The target is PTS sugar transporter subunit IIB from an Elusimicrobiota bacterium.

Target sequence: MIIFRVDDRLIHGQVVENWLAAFSINHIVVSSRAVVSDDMRKNIMKFSVPDGVLLDFIDPPDLSKFIFDNKKNYLVLFESLEDVFLSVESGVRIERLNLGGIHYAKGRNFSMGRVVFLSEAERNILKKLIDAGIDVYMQSIPQEASVKLRCDI

Starting nanobody, numbered sequentially along the chain: QVQLVESGGGSVQAGGSLRLSCAASGSTSSIKFMGWFRQAPGKEREGVAALRTADGSAYYADSVKGRFTVSLDNAKNTVYLQMNSLKPEDTALYYCAALVVPRFAGPLAGYFDYWGQGTQVTVSA

Computed backbone of the complex, before any changes:
């Protein structure tokens, strides 16, 4: 089972711990251009994952070459919509995409709720993903009701 | 509560060496990582080196590997940055930082809970 999620904080606190427990995730794949080039960040993240959970860092264009084991439960974390787009463009098939969090930052003036803020460029990427048939939904934690996004955002 | 005080900054010619110190005080037993960051004028703050306090494992930015060494004196709660073969592009304000609670919040700097005030390093050609 594979869950694809965008979260600009990647692996954090109770939000990620709720997702790991709810779906018995035993393997996290972080697909972020910024992280794969940052050895200090990668090594700090490795020491913060629970025992028994594997952690891999894959550049978004190379994610399509990653071999998923059908006996494992994966959480694939993207840091940004740009990273998702690069993966899809490079051949990753995503049926459903969770928007977990894209927090406010300068230039992210389009709000889609409490935890998703987009720039115009990110909004355009999101429209392209939805137009490509990806089921995009907002859900911060598994206990929360999901909200499906439409092309007319 | 953790307080961090840097020292050892200064001016040096290219090819020279400096040693930065960061004395930690307060709840120091809770520190999981110590790190060095730097910020040049007009640039974003970047990670330089990090050290895991439990086992002394050290990690470096590619731009400083082989030239800089981070180390920890547990008895004095002091982390050091030995900077050798300094280049003009190493000129920056250097910050000490401490990670107490493991969390991930975007860029590397966002993981660190406590920061010093910084010490200036200037490397002339």
């Amino acid at each position: 089972m594979i869950i694809f999620r965008v979260d600009d904080r990647l692996i954090h606190g109770q939000v990620v711990e709720n997702w790991l427990a709810a779906f018995s995730i035993n393997h996290i794949v972080v697909s972020s251009r910024a992280v794969v080039s940052d050895d200090m960040r990668k090594n700090i993240m490795k020491f913060s994952v629970p025992d028994g959970v594997l952690l891999d860092f894959i550049d978004p264009p190379d994610l399509s070459k990653f071999i998923f084991d059908n006996k494992k439960n994966y959480l694939v974390l993207f840091e940004s919509l740009e990273d998702v787009f690069l993966s899809v463009e490079s051949g990753v098939r995503i049926e459903r995409l969770n928007l977990g969090g894209i927090h406010y930052a300068k230039g992210r003036n389009f709000s889609m709720g409490r935890v998703v803020f987009l720039s115009e460029a990110e909004r355009n990427i999101l429209k392209k993903l939805i137009d490509a048939g990806i089921d995009v939904y907002m859900q911060s934690i598994p206990q929360e009701a999901s909200v499906k996004l439409r092309c007319d955002i | 509560q953790v307080q961090l005080v840097e020292s050892g900054g200064g001016s040096v010619q290219a090819g020279g060496s400096l040693r930065l110190s960061c004395a930690a005080s307060g709840s120091t037993s809770s520190i999981k990582f110590m790190g060095w960051f730097r910020q040049a004028p007009g640039k974003e703050r970047e990670g330089v080196a990090a050290l895991r306090t439990a086992d002394g494992s050290a990690y470096y930015a590619d731009s400083v590997k082989g030239r800089f060494t981070v180390s920890l004196d547990n008895a004095k709660n002091t982390v050091y940055l030995q900077m050798n073969s300094l280049k003009p592009e190493d000129t920056a304000l250097y910050y000490c930082a401490a990670l107490v609670v493991p969390r991930f919040a975007g860029p590397l700097a966002g993981y660190f809970d406590y920061w010093g005030q910084g010490t200036q390093v200037t490397v002339s050609a």

None of these binders was made or tested, and all structures and binding effects are computed predictions.

The first design changes Phe33→His/Pro107→Val, in the nanobody's CDR1 and CDR3, and predicted affinity falls sharply. In the starting template, Phe33 rests against the target's Ile44 and Phe47, while Pro107 only grazes its Arg41. The variant cannot be placed reliably on the target. Polar histidine may suit those hydrophobic neighbors poorly, but either change could be responsible.

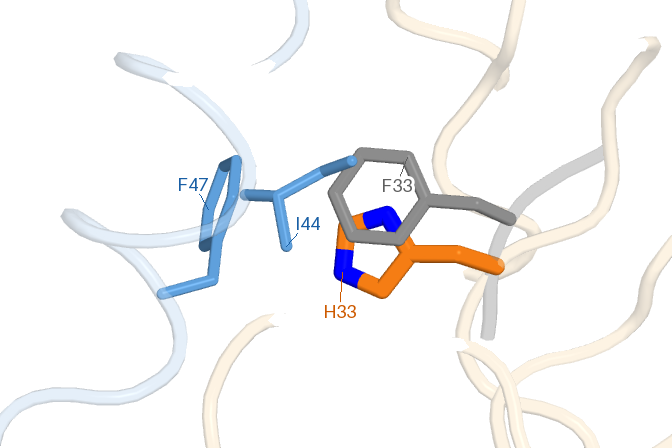
Phe33→His beside target Ile44 and Phe47, with the old side chain gray, the new one orange and target residues blue. Only one of the repeated predictions is pictured each time, with dashes for its possible hydrogen bonds; the description keeps to bonds found in a majority of the models.

With Phe104→Met/Leu108→His, both in CDR3, predicted binding is much weaker. Phe104 lightly touches the target's Arg9, and Leu108 lies against its Met40 and Arg41. No dependable binding position emerges for the variant. Leucine can pair with methionine and the hydrocarbon stem of arginine, a fit histidine may spoil, although the two changes cannot be separated.

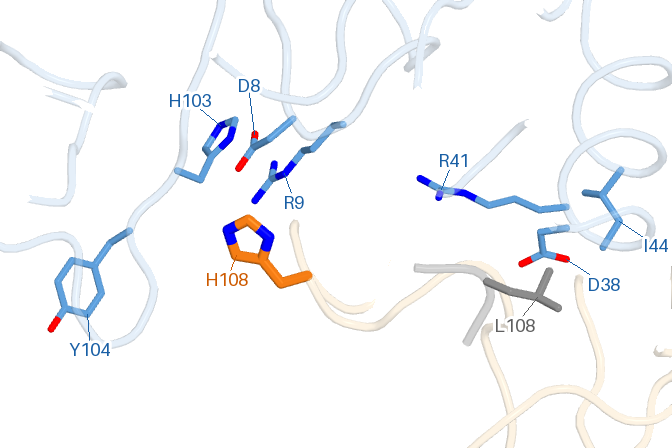
Leu108→His laid onto the template's pose, with target residues including Arg9, Asp38, Arg41 and Ile44.

Tyr59→Asp/Pro107→Ile, in CDR2 and CDR3, gives a far poorer predicted binder. The template's Tyr59 covers target Met40 and Asn43, and the variant's placement is uncertain. Aspartate removes a broad ring and brings negative charge toward the target's Asp39, while isoleucine removes proline's restraint on the loop. Either could be costly.

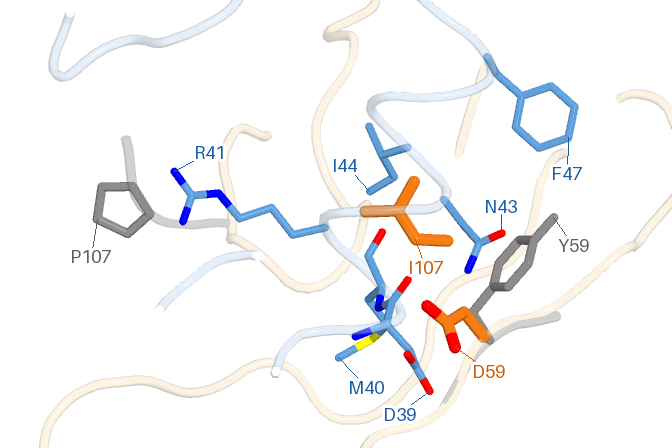
Tyr59→Asp/Pro107→Ile laid onto the template's pose, near target Asp39, Met40, Arg41 and Asn43.

The next design has Tyr111→Trp in CDR3, and predicted affinity rises. Tyrosine contacts the target's Ile44 and Met45; tryptophan keeps both and also reaches Arg41. Its larger ring system probably covers more of this helix, and aromatic faces pair well with arginine. This design becomes the template.

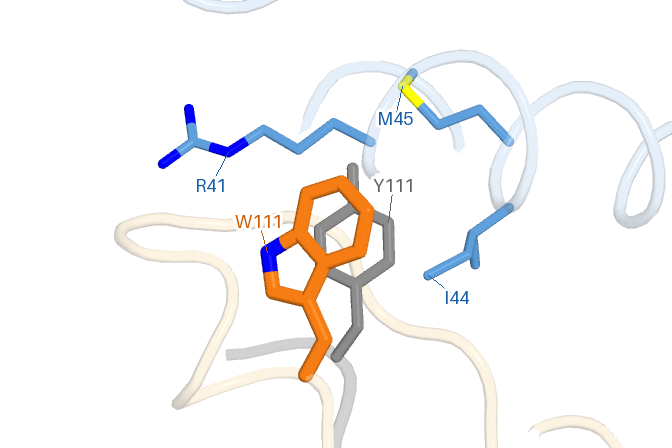
Tyr111→Trp with target Arg41, Ile44 and Met45.

Combining Tyr59→Arg in CDR2 with Gly106→Phe in CDR3 greatly reduces predicted binding. In this template, Tyr59 meets target Met40, Asn43 and Phe47, and Gly106 skims Arg41. The modelled complex is now unreliable. Arginine may be a poor substitute on a largely nonpolar patch, and phenylalanine may crowd a spot where the backbone passes close to the target.

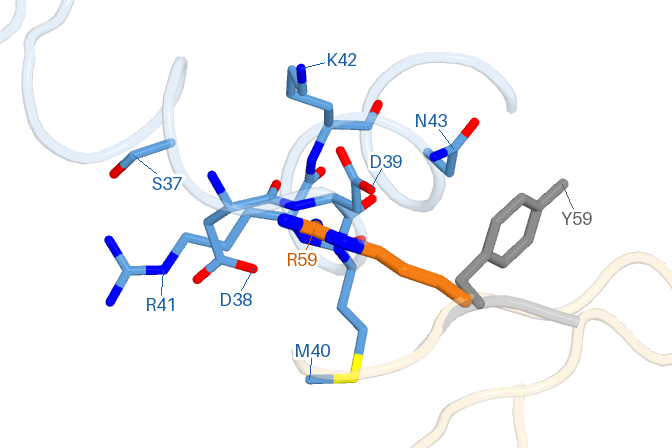
Tyr59→Arg laid onto the template's pose, with the target stretch from Ser37 to Asn43.

Tyr59→Val alone is expected to hurt binding. Valine still contacts the target's Met40, Asn43 and Phe47, and the binder's Ala50 and Ser57 gain contacts with Ile44 and Phe47, respectively. However, the salt bridge from framework Lys65 to target Asp39 disappears. The smaller side chain may let the binder settle differently, so additional contacts need not mean a better fit.

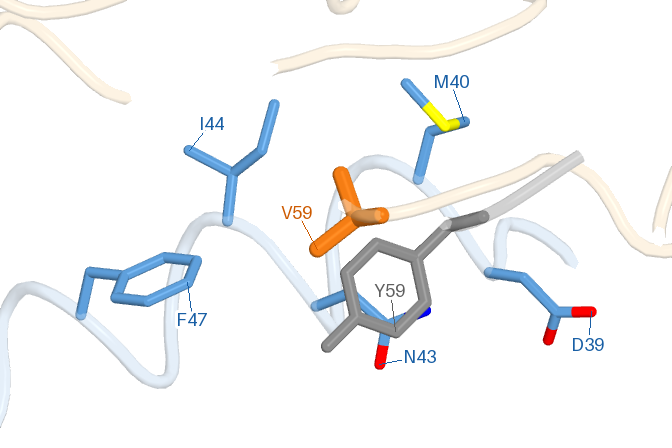
Tyr59→Val with target Asp39, Met40, Asn43, Ile44 and Phe47.

For Tyr59→Leu/Leu108→Gln, predicted affinity drops steeply. The changes remove the CDR2 ring from target Met40, Asn43 and Phe47 and put a polar amide where CDR3 meets Met40 and Arg41. No convincing complex is found. Both contacts around Met40 are altered at once, so this design cannot show which matters more.

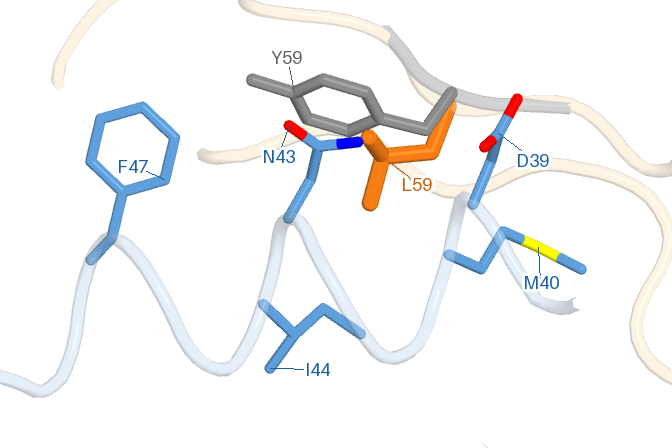
Tyr59→Leu laid onto the template's pose, with target residues including Met40, Asn43 and Phe47.

On its own, Tyr59→Leu also makes predicted binding much weaker. The binder again lacks a well-defined position, so this change is damaging even without Gln108. Hydrophobicity appears insufficient here, and tyrosine's flat ring or hydroxyl may be needed. The contacts do not explain why leucine fares worse than valine.

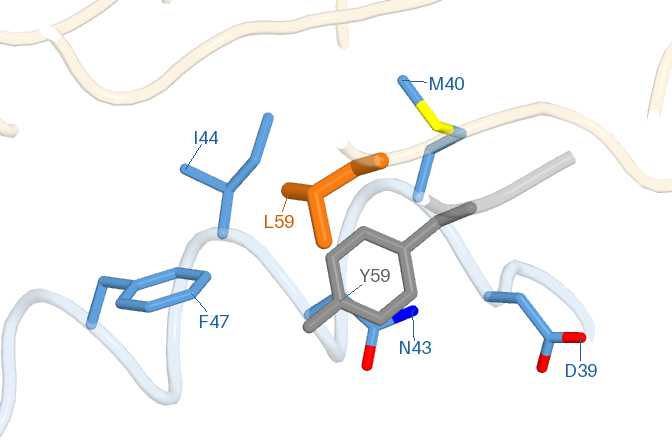
Tyr59→Leu among target Asp39, Met40, Asn43, Ile44 and Phe47.

Pro102→Phe, in CDR3, produces a far better predicted binder. Proline contacts only the target's Ser48, whereas phenylalanine extends to Phe47 as well. Bringing the two aromatic rings together probably buries more hydrophobic surface, outweighing the loss of contact between the binder's Tyr59 and target Met40. The template now carries Phe102 and Trp111.

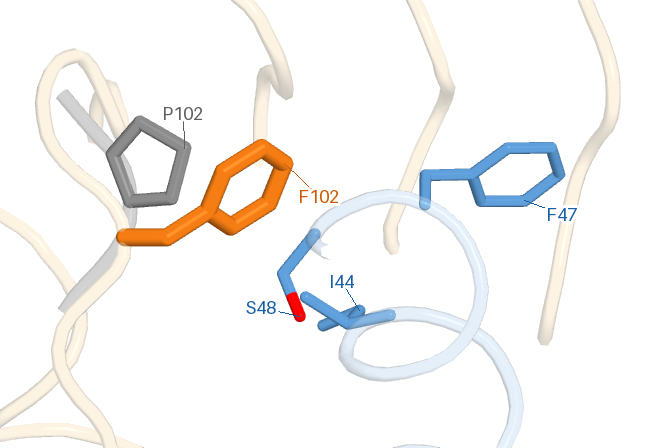
Pro102→Phe with target Ile44, Phe47 and Ser48.

Predicted binding is essentially unchanged by Pro107→Gly. Both residues make only glancing contact with target Arg41, although the binder's Ala105 loses its contact with Arg9. The proline ring seems to contribute little at this point in CDR3. With no clear gain, the template keeps Pro107.

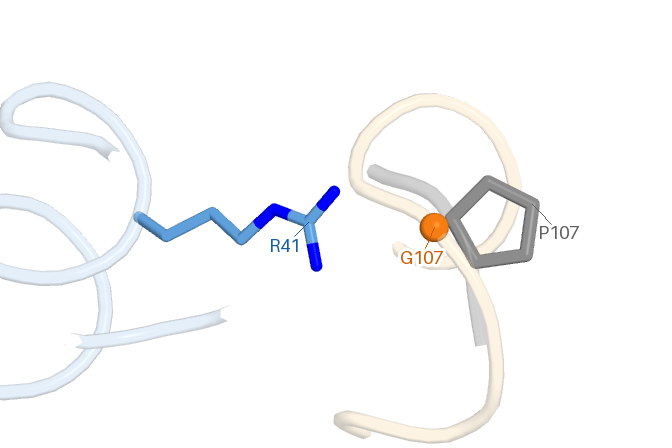
Pro107→Gly next to target Arg41.

When Tyr59→Arg is the only change, predicted affinity falls a long way. Tyr59 now lies against target Asn43 and Phe47, and replacing it leaves the binding position unresolved. Even with the target's acidic Asp39 in the vicinity, a flexible, positive side chain apparently cannot replace the ring.

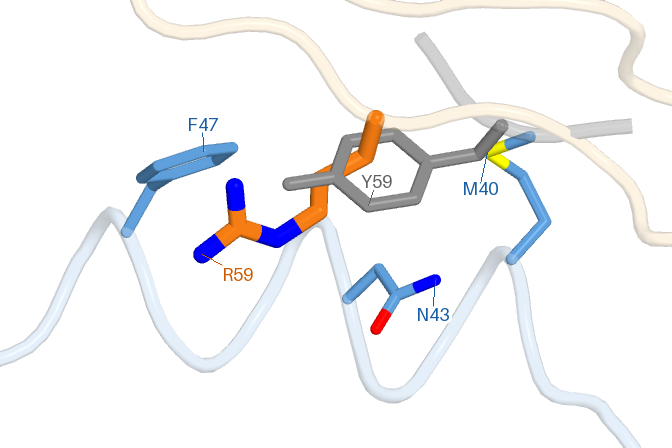
Tyr59→Arg with target Met40, Asn43 and Phe47.

The design Phe33→Trp/Phe102→Ala shows greatly reduced predicted binding. Trp33 retains target Ile44 and Phe47 and adds Asn43, and the binder's Tyr59 gains Asp39 and Met40. Ala102, however, loses Phe47 and scarcely reaches Ser48. Removing the ring that helped earlier is a likely cause, but the bulkier Trp33 may contribute too.

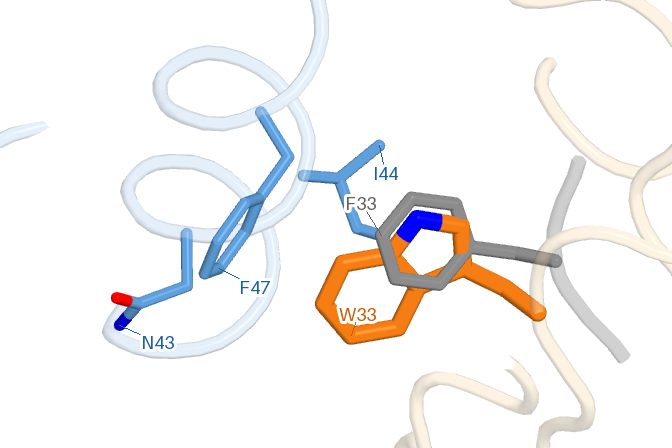
Phe33→Trp with target Asn43, Ile44 and Phe47.

Two adjacent CDR3 changes, Ala105→Gly/Gly106→Asn, are expected to hurt binding badly. In the template, Ala105 sits against target Arg9, and Gly106 brushes Arg41 and Glu79. The variant has no trustworthy placement. Losing alanine's methyl group may loosen the loop, while asparagine may not fit the space or backbone shape available to glycine.

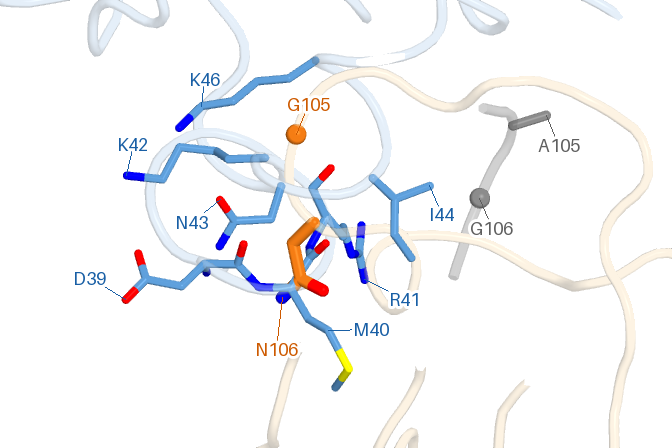
Ala105→Gly/Gly106→Asn laid onto the template's pose, with target residues including Met40, Arg41 and Ile44.

Ala105→Gly by itself gives a much poorer predicted binder. Alanine's firm contact with target Arg9 gives way to faint ones with Asp8, Arg9, Leu10 and Glu79. Meanwhile, the binder's Phe104 gains Ile44, and the Gly106 backbone forms hydrogen bonds to Arg41 and Glu79. These gains make the outcome hard to explain from contacts alone; added loop flexibility is one possible cost.

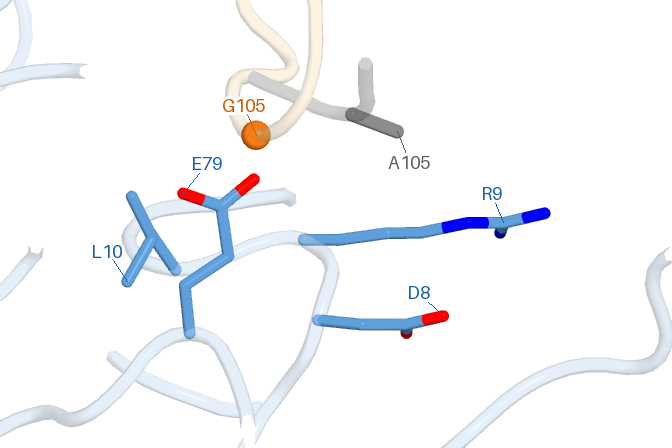
Ala105→Gly with target Asp8, Arg9, Leu10 and Glu79.

After Phe102→Thr, predicted binding is far weaker. The ring against target Phe47 and Ser48 is gone, and the complex can no longer be modelled with confidence. Small, polar threonine presumably cannot cover that surface, which supports the value of an aromatic side chain here.

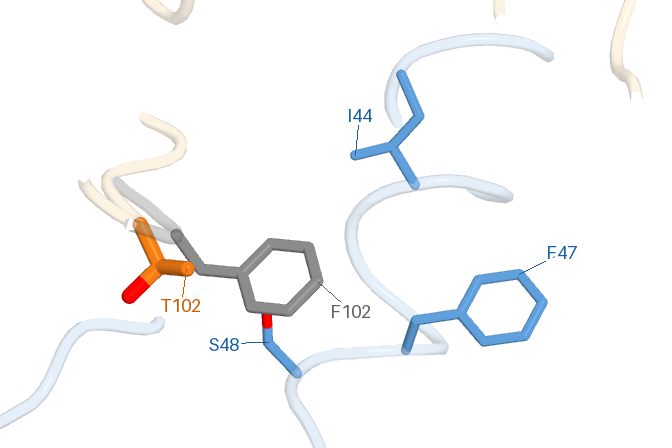
Phe102→Thr with target Ile44, Phe47 and Ser48.

With Ala105→Gly/Gly110→Asp, both in CDR3, predicted binding is improved. Gly105 lightly touches target Asp8, Arg9 and Glu79, and the Gly106 backbone again hydrogen-bonds to Arg41 and Glu79. Neither glycine nor aspartate at binder position 110 makes a consistent target contact. Since Gly105 alone has the same hydrogen bonds yet fares badly, Asp110 makes the difference in this pairing, for reasons the contacts do not reveal. It might steady the loop or complement nearby positive charge, but it is never tried alone. Both changes enter the template.

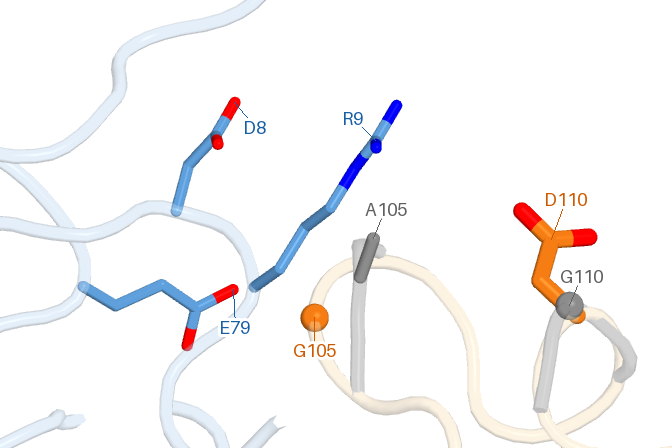
Ala105→Gly/Gly110→Asp, with target Asp8, Arg9 and Glu79.

The best design overall carries Pro102→Phe/Ala105→Gly/Gly110→Asp/Tyr111→Trp. It is a far better predicted binder than the starting nanobody, and its interface is modelled with confidence.

Its sequence is: QVQLVESGGGSVQAGGSLRLSCAASGSTSSIKFMGWFRQAPGKEREGVAALRTADGSAYYADSVKGRFTVSLDNAKNTVYLQMNSLKPEDTALYYCAALVVFRFGGPLADWFDYWGQGTQVTVSA

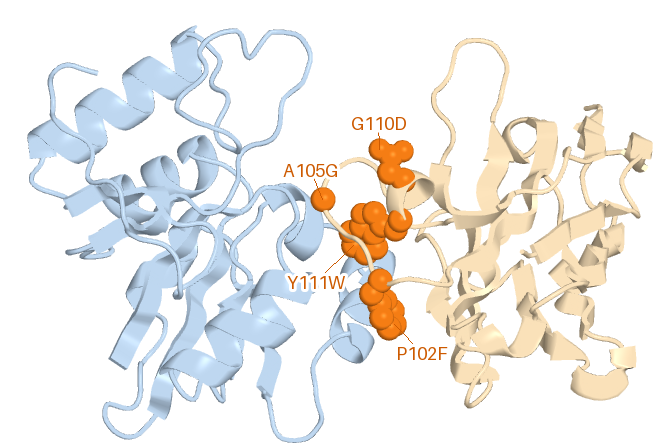
The final complex, with the target pale blue, the binder pale orange and side chains that differ from the start as orange spheres.

The predictions favor aromatic and hydrophobic coverage of the target helix from Met40 to Ser48, especially Ile44 and Phe47. The binder's Phe33 and Phe102 contact both, with Phe112 supporting at Ile44 and Arg52 at Phe47. Trp111 spans target Arg41, Ile44 and Met45, Leu108 covers Met40 and Arg41, and Phe104 reaches Ile11, Met45 and Ser48. The clearest gains come from large rings at binder positions 102 and 111, and tyrosine outperforms every replacement tried at 59, beside target Asn43.

Around this core, the models favor keeping the binder's Lys65 paired with target Asp39, and Gly106 close enough for backbone hydrogen bonds to Arg41 and Glu79. The binder's Asp62 also lies near Asp39, a possible repulsion that remains unexplored. The predictions argue against small side chains at binder position 102, aliphatic or charged ones at 59, and Gly105 without Asp110. Polar replacements at 33 or 108 and larger residues at 106 also look unfavorable, though they appear only alongside other changes.